Nanobody design against a HicB family antitoxin

The target is a bacterial type II toxin-antitoxin system HicB family antitoxin: MKYKGYEAIIEYDEEDRLFFGRVINIKDIIVFDGLSVDELEQSFQDVIDEYLADCQALNKTPEKPLSKSSSSINAG

The starting binder is a nanobody, numbered sequentially along its chain: DVQLVESGGGLVHPGGSLRLSCAASGRTSSIKLVGWFRQAPGKDREFVAAINWGTGITYYADSVQGRFTISRDNDKNSVYLQMNSLKPEDTAVYYCAASLVLSLSVTDGPDQYWGRGTQVTVSS

Here is the predicted structure of the unmutated complex.
Amino acid sequence: MKYKGYEAIIEYDEEDRLFFGRVINIKDIIVFDGLSVDELEQSFQDVIDEYLADCQALNKTPEKPLSKSSSSINAG
Amino acid sequence: DVQLVESGGGLVHPGGSLRLSCAASGRTSSIKLVGWFRQAPGKDREFVAAINWGTGITYYADSVQGRFTISRDNDKNSVYLQMNSLKPEDTAVYYCAASLVLSLSVTDGPDQYWGRGTQVTVSS
Repeated sequence: MKYKGYEAIIEYDEEDRLFFGRVINIKDIIVFDGLSVDELEQSFQDVIDEYLADCQALNKTPEKPLSKSSSSINAG
Repeated sequence: DVQLVESGGGLVHPGGSLRLSCAASGRTSSIKLVGWFRQAPGKDREFVAAINWGTGITYYADSVQGRFTISRDNDKNSVYLQMNSLKPEDTAVYYCAASLVLSLSVTDGPDQYWGRGTQVTVSS
């Protein structure tokens, strides 16, 4: 699941009947959950938008995940 | 406001175990995430473990996965970190952190609160 350059892994908790996710490839911890896929996707977008807004308010550069470059692999 | 008090740190031999506690007070009904961070001398603070206060879902750093367990005690408004198979590399000040949103930053975060820390030393 991807949004604004952030990627998350998703799991399903059968006991609670709840989808949950965590943003990967960053040091900060950003998590989200939802009772349906639609709620989960909305929750993911909401926490990313909130994170970016909070970084702006704190004059903090948002942490960006490592992303694979398609054109300059191992070129420096 | 949220106040956090850590306890349970100490000196232990390699392979030993410790249980850290973090007691939350104040506006605890607004907490969404609680986690543990640690900082070794001369190193940056790093994430250890977190628990979603409402769902009970847990998250761990790769370096502690399978050795540490985070849990919550609803009766005591407390979070615990059970640390097993401790290594000298686990030596650090351990900080409890709580957030009113679904994110925890290693530095500054919005609506995020820190405890004062408890020392854990793993030494022969």

All structures and changes in binding here are predictions, not measurements.

Round 1 makes I57A in CDR2 and D108Y in CDR3. Binder I57 packs on target L18 and F20, and the D108 backbone hydrogen-bonds to target K60. Introduced together, the edits are a predicted setback for binding, so the starting design remains the template. No reliable pose emerges. Alanine may leave the hydrophobic patch uncovered, but neither edit is tested alone.

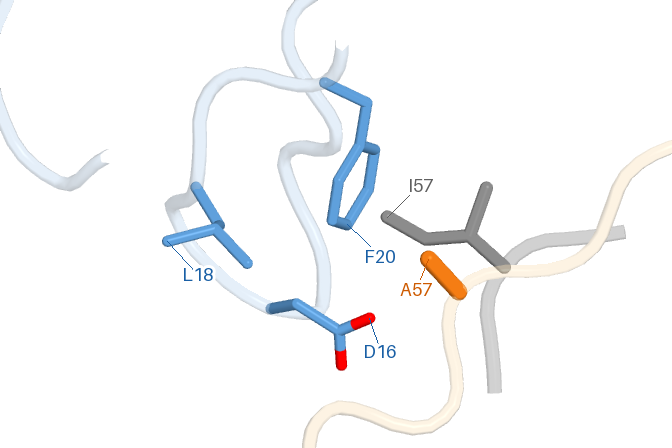
I57A near target D16, L18 and F20, with the old side chain gray, the new one orange and target residues blue. Each close-up shows one of several predicted models, with close polar atoms joined by dashes; the description keeps to bonds found in a majority of the models.

Round 2 makes Y59D in CDR2, replacing a ring that rests on target F20 and V31. Assuming the binder acquires this edit, the complex is expected to be less stable. The variant cannot be placed with confidence. A short, charged side chain probably suits these two nonpolar strand residues poorly.

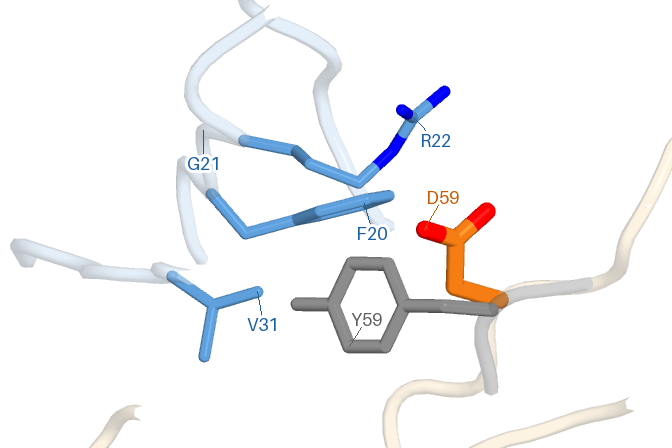
Y59D beside target F20, R22 and V31.

Round 3 pairs Y59L with P110W in CDR3. Binder Y59 covers target F20 and V31, while P110 lies against D54 and L58 of the target helix. The modelled interaction loses strength against the template. Both new residues keep those partners, but hydrogen bonds disappear from the binder's Y60 backbone to target R22 and from its S105 to target K60. Either change of shape could be disturbing the fit.

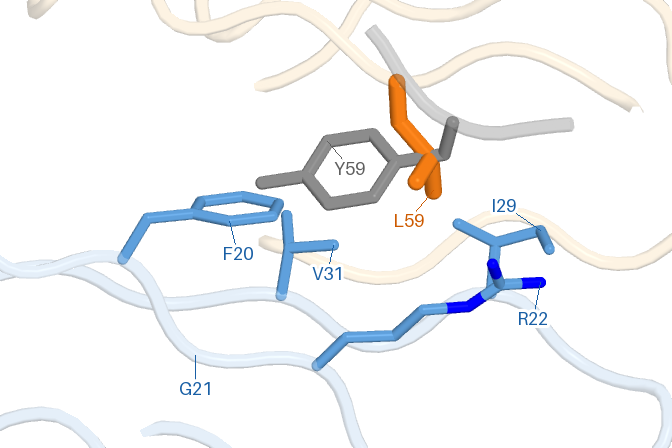
Y59L with target F20, R22, I29 and V31.

Round 4 makes L33A in CDR1 and T55Y in CDR2, where the old residues touch target V31 and L18, respectively. Bearing these substitutions, the binder is predicted to bind less strongly. The pose shifts: A33 has no steady contact, and Y55 only grazes target D46 and E50. Binder K32 gains salt bridges to target E50 and D54, but these apparently do not offset the loss of several original contacts with target F20, R22 and D33.

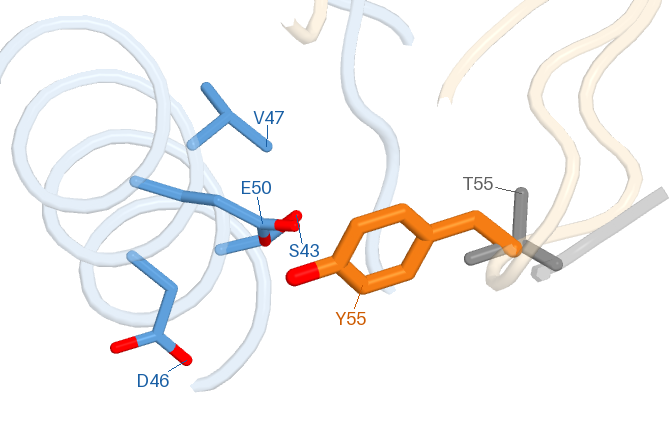
T55Y near target D46, V47 and E50, with the old binder laid onto the new pose.

Round 5 combines I57T with L104I in CDR3. Binder I57 sits on target L18 and F20, and L104 pairs backbone to backbone with target I29. Given both edits, the binder is expected to bind about as well as before, and the template is kept. T57 retains F20 but not L18, and I104 keeps the backbone pairing, while binder Y60 loses its bond to target R22. Both positions seem to tolerate these branched, uncharged replacements.

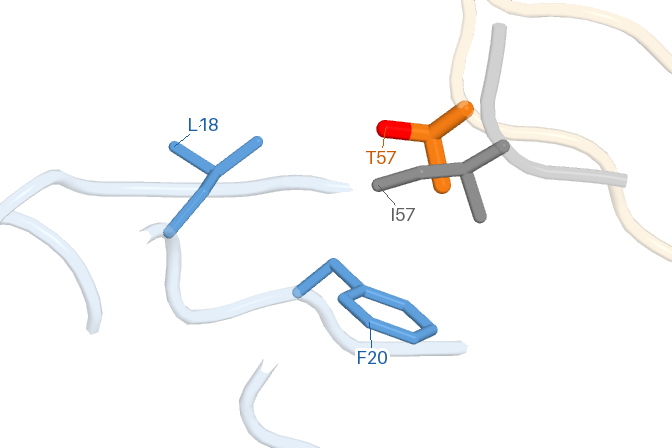
I57T beside target L18 and F20.

Round 6 makes L102V, S105T and P110R in CDR3. Binder L102 pairs with the backbone of target V31 and packs on V31 and V47, S105 hydrogen-bonds to target D28 and K60, and P110 touches target D54 and L58. The model estimates that the edits diminish binding. In a shifted pose, R110 forms a salt bridge with D54, but V102 stops packing on V31 and T105 loses both hydrogen bonds. These losses, with others at target R22 and D33, may outweigh the new charge pair.

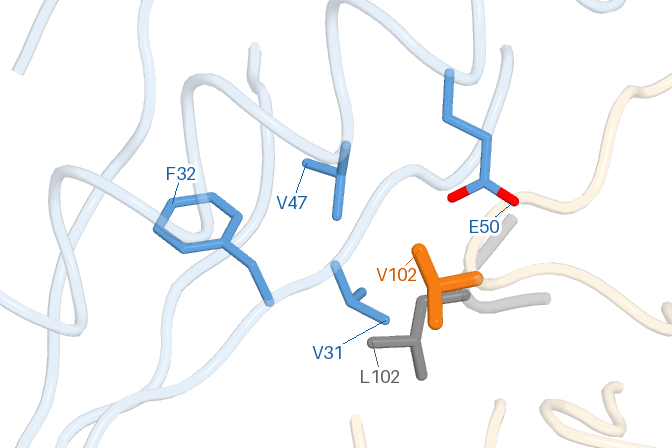
L102V among target V31, F32, V47 and E50.

Round 7 joins Y59S to V101I in CDR3. Binder Y59 lies on target F20 and V31, and V101 against target E50. In this binder, the pair is a computed setback for binding. The pose is uncertain. Losing the ring is a plausible cause, though V101I may contribute.

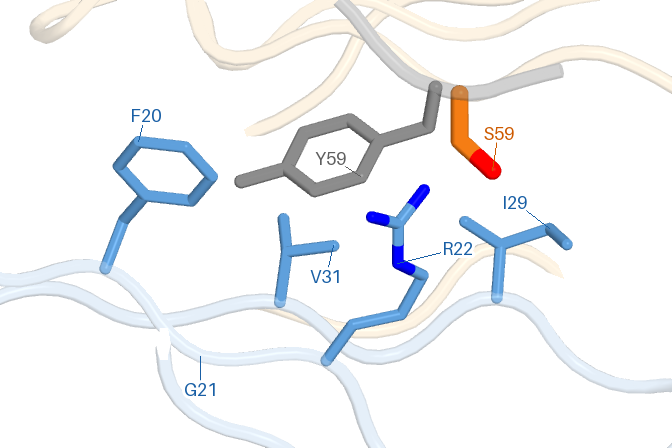
Y59S near target F20, R22 and V31.

Round 8 makes Y59E and L104K, changing the binder's ring over target F20 and V31 and its backbone partner for target I29. With these edits, the complex is predicted to be far less stable. No dependable pose is found. Both edits bring a charge close to nonpolar target residues, which is probably costly.

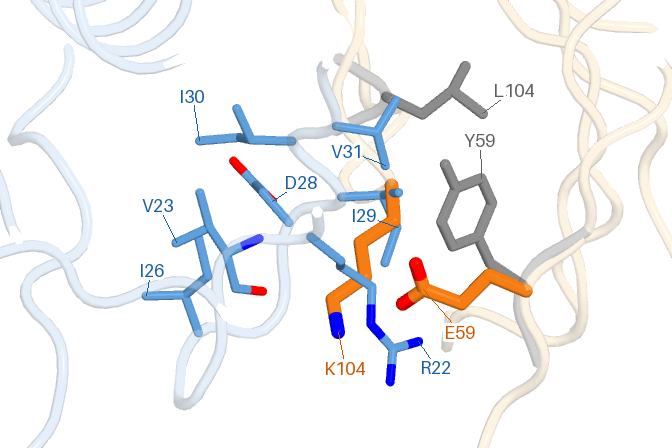
Y59E and L104K near target R22, I29 and V31, with the variant laid onto the earlier design's pose.

Round 9 makes Y59V alone, again at the binder's contact with target F20 and V31. The variant's computed interaction is weaker than the template's. V59 touches only target R22. Hydrophobicity alone seems insufficient here, with valine too short to cover what the ring covers.

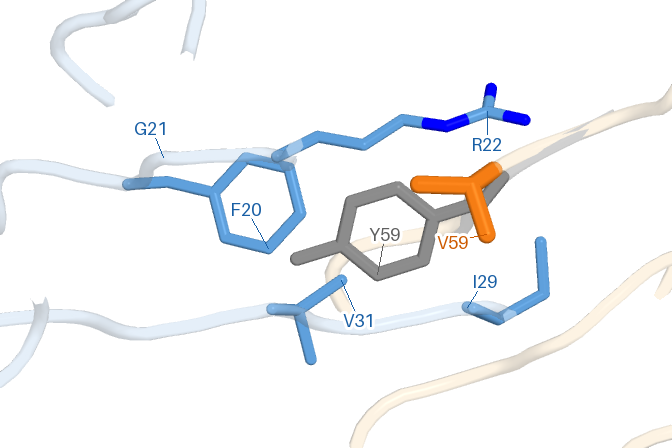
Y59V with target F20, R22 and V31.

Round 10 makes S103I and S105Q in CDR3. Binder S103 touches only target I30, and S105 hydrogen-bonds to target D28 and K60. Carrying both substitutions, the binder is predicted to bind far more strongly, and it becomes the template. I103 reaches from I30 to V47, E50 and Y51 on the target helix, although binder L102 loses V47. Q105 packs on D28 and Y51 and keeps a hydrogen bond to K60. The longer side chains likely fill space that the serines leave open, but their shares cannot be separated.

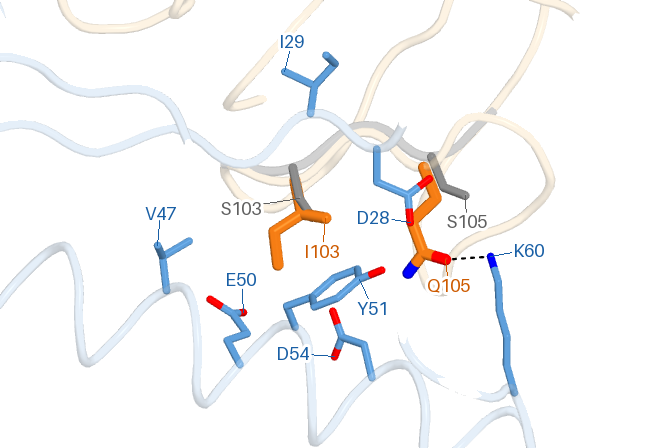
S103I and S105Q among target D28, V47, E50, Y51 and K60.

Round 11 makes V106T in CDR3. Binder V106 packs on target K27, and its backbone hydrogen-bonds to target D28. If the binder is given this edit, it is expected to bind about the same, so V106 stays. Threonine keeps both contacts and adds a hydrogen bond to D28, while framework D44 loses a salt bridge to target K27. The gain and loss may cancel.

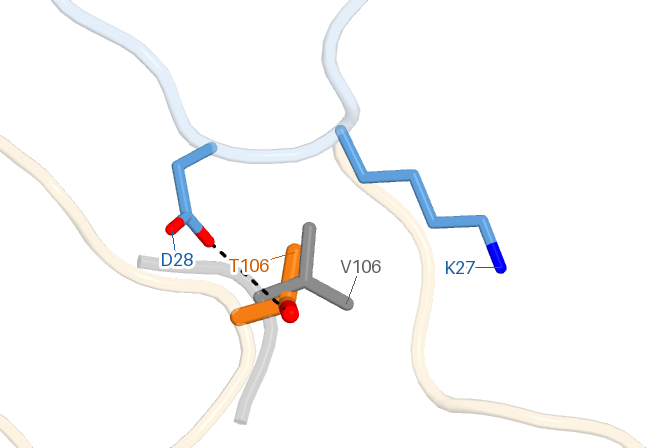
V106T beside target K27 and D28.

Round 12 makes L33F, T55D and I57D. In the binder, L33 touches target V31, and T55 and I57 sit over the target's L18 and F20 patch. The model estimates that binding is greatly diminished. F33 packs on target I29 and V31, but D55 lies near target D33, and D57 near target D13, D16 and D33. Binder N52 also loses its hydrogen bond to D33. Repulsion from this acidic cluster is the likely cause.

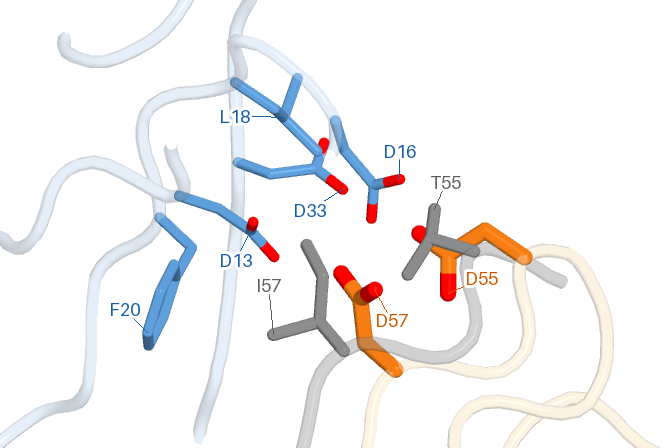
I57D and T55D near target D13, D16, L18, F20 and D33.

Round 13 makes D111K at a CDR3 position with no steady target contact. Introduced into the template, the edit is a predicted improvement for binding and is carried forward. K111 forms salt bridges with target E50 and D54 and packs on D54. Reversing the charge appears to turn a nearby acidic helix face into a partner.

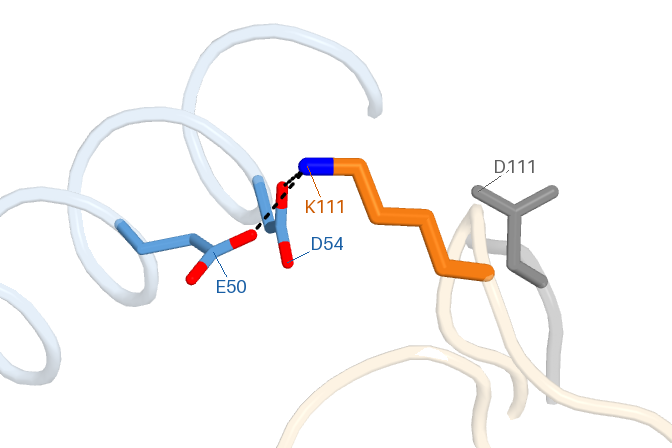
D111K with target E50 and D54.

Round 14 makes Y59F, V106Y and D108Y. In the template, Y59 packs on target F20, R22 and V31, V106 contacts target K27 and D28, and D108 just brushes target L58 and K60. With all three edits, the complex is expected to be more stable, and this variant becomes the template. F59 and Y106 keep the old contacts. Y108 packs on L58 and K60, with a backbone hydrogen bond to K60, and framework F37 now meets target I29. The added packing may explain the gain, though no edit is isolated. D108Y also appears in round 1, which hints that I57A is the liability there.

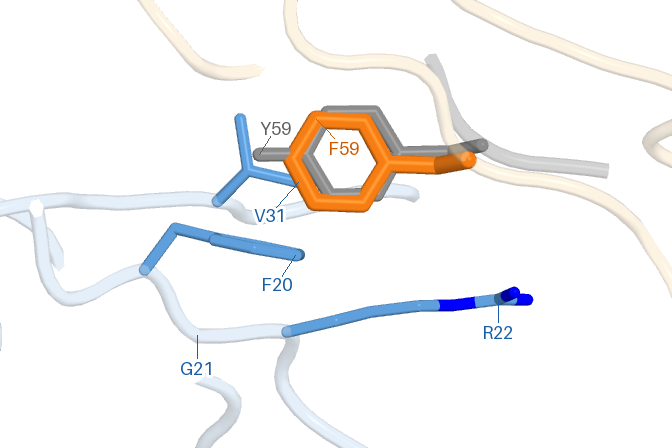
Y59F against target F20, R22 and V31.

Round 15 makes I103V, Q105K and Y106H. Binder I103 spans target I30, V47, E50 and Y51, Q105 contacts target D28, Y51 and K60, and Y106 contacts target K27 and D28. The predicted interaction loses much of its strength against the template. V103 no longer reaches V47 or E50, K105 keeps only D28, and contacts with target R22, I29 and D33 are lost elsewhere. H106 adds a hydrogen bond to D28, which apparently cannot make up for the looser packing.

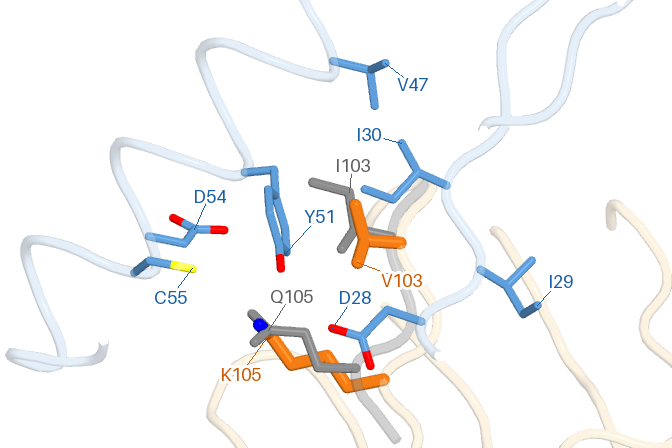
I103V and Q105K among target D28, I30, V47 and Y51.

Round 16 makes L104Q, at the binder residue whose backbone pairs with target I29. Bearing this substitution, the binder is predicted to bind far less strongly. No confident placement results. The backbone contact does not explain this, since glutamine could make it too. Taken with the isoleucine and lysine variants, the result suggests that a hydrophobic side chain supports the loop here.

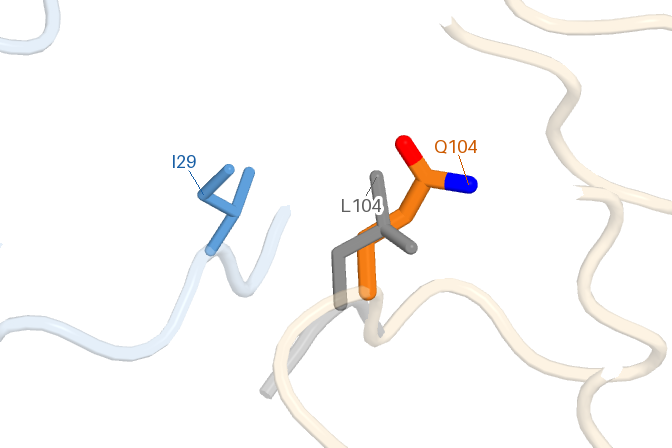
L104Q beside target I29.

Round 17 makes I103Y, Y106V and P110A. Binder I103 packs on target I30, V47, E50 and Y51, Y106 contacts target K27 and D28, and P110 rests on target D54 and L58. Given these edits, the binder is expected to bind worse. Y103 gains packing and a hydrogen bond with D54 but loses V47, V106 keeps the same partners, and A110 touches only L58. Tyrosine may fit less snugly than isoleucine, though the other edits could also be responsible.

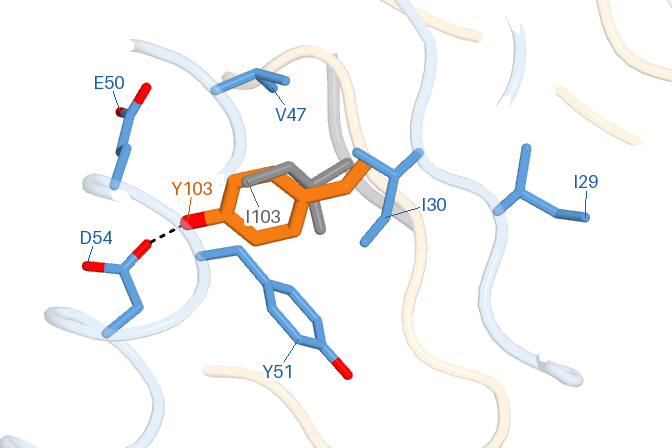
I103Y among target I30, V47, E50, Y51 and D54.

The best design is the round 14 template, which carries Y59F, S103I, S105Q, V106Y, D108Y and D111K. It has a confidently modelled interface and is predicted to bind far better than the start.

Its sequence is: DVQLVESGGGLVHPGGSLRLSCAASGRTSSIKLVGWFRQAPGKDREFVAAINWGTGITFYADSVQGRFTISRDNDKNSVYLQMNSLKPEDTAVYYCAASLVLILQYTYGPKQYWGRGTQVTVSS

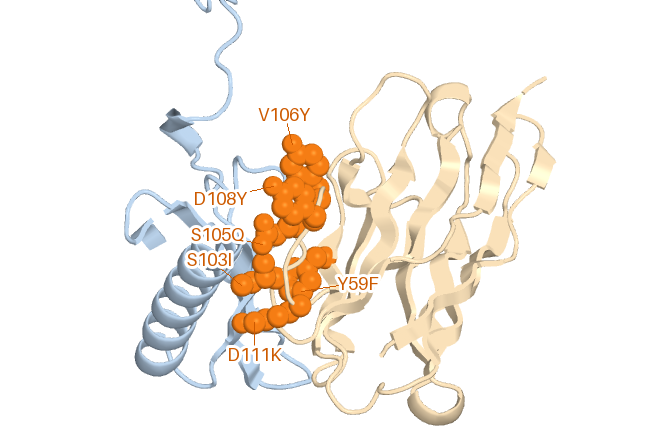
The final complex, with the target pale blue, the binder pale orange and side chains that differ from the start as orange spheres.

The predictions favor a CDR3 whose backbone at 102 and 104 pairs with target V31 and I29, with leucine or isoleucine at 104. They favor isoleucine at 103, between target I30 and the helix, together with glutamine at 105 reaching target Y51 and K60. Lysine at 111 complements target E50 and D54. Tyrosine at 108 suits target L58 and K60, position 106 accepts several side chains, and no variant replacing binder P110 does better. In CDR2, the preference is for an aromatic ring at 59 over target F20 and V31, and isoleucine or threonine at 57.

The predictions argue against acidic residues at 55 and 57 near target D13, D16 and D33, against small or charged residues at 59, and against polar ones at 104. They also give little reason to trade established packing for an extra hydrogen bond or salt bridge.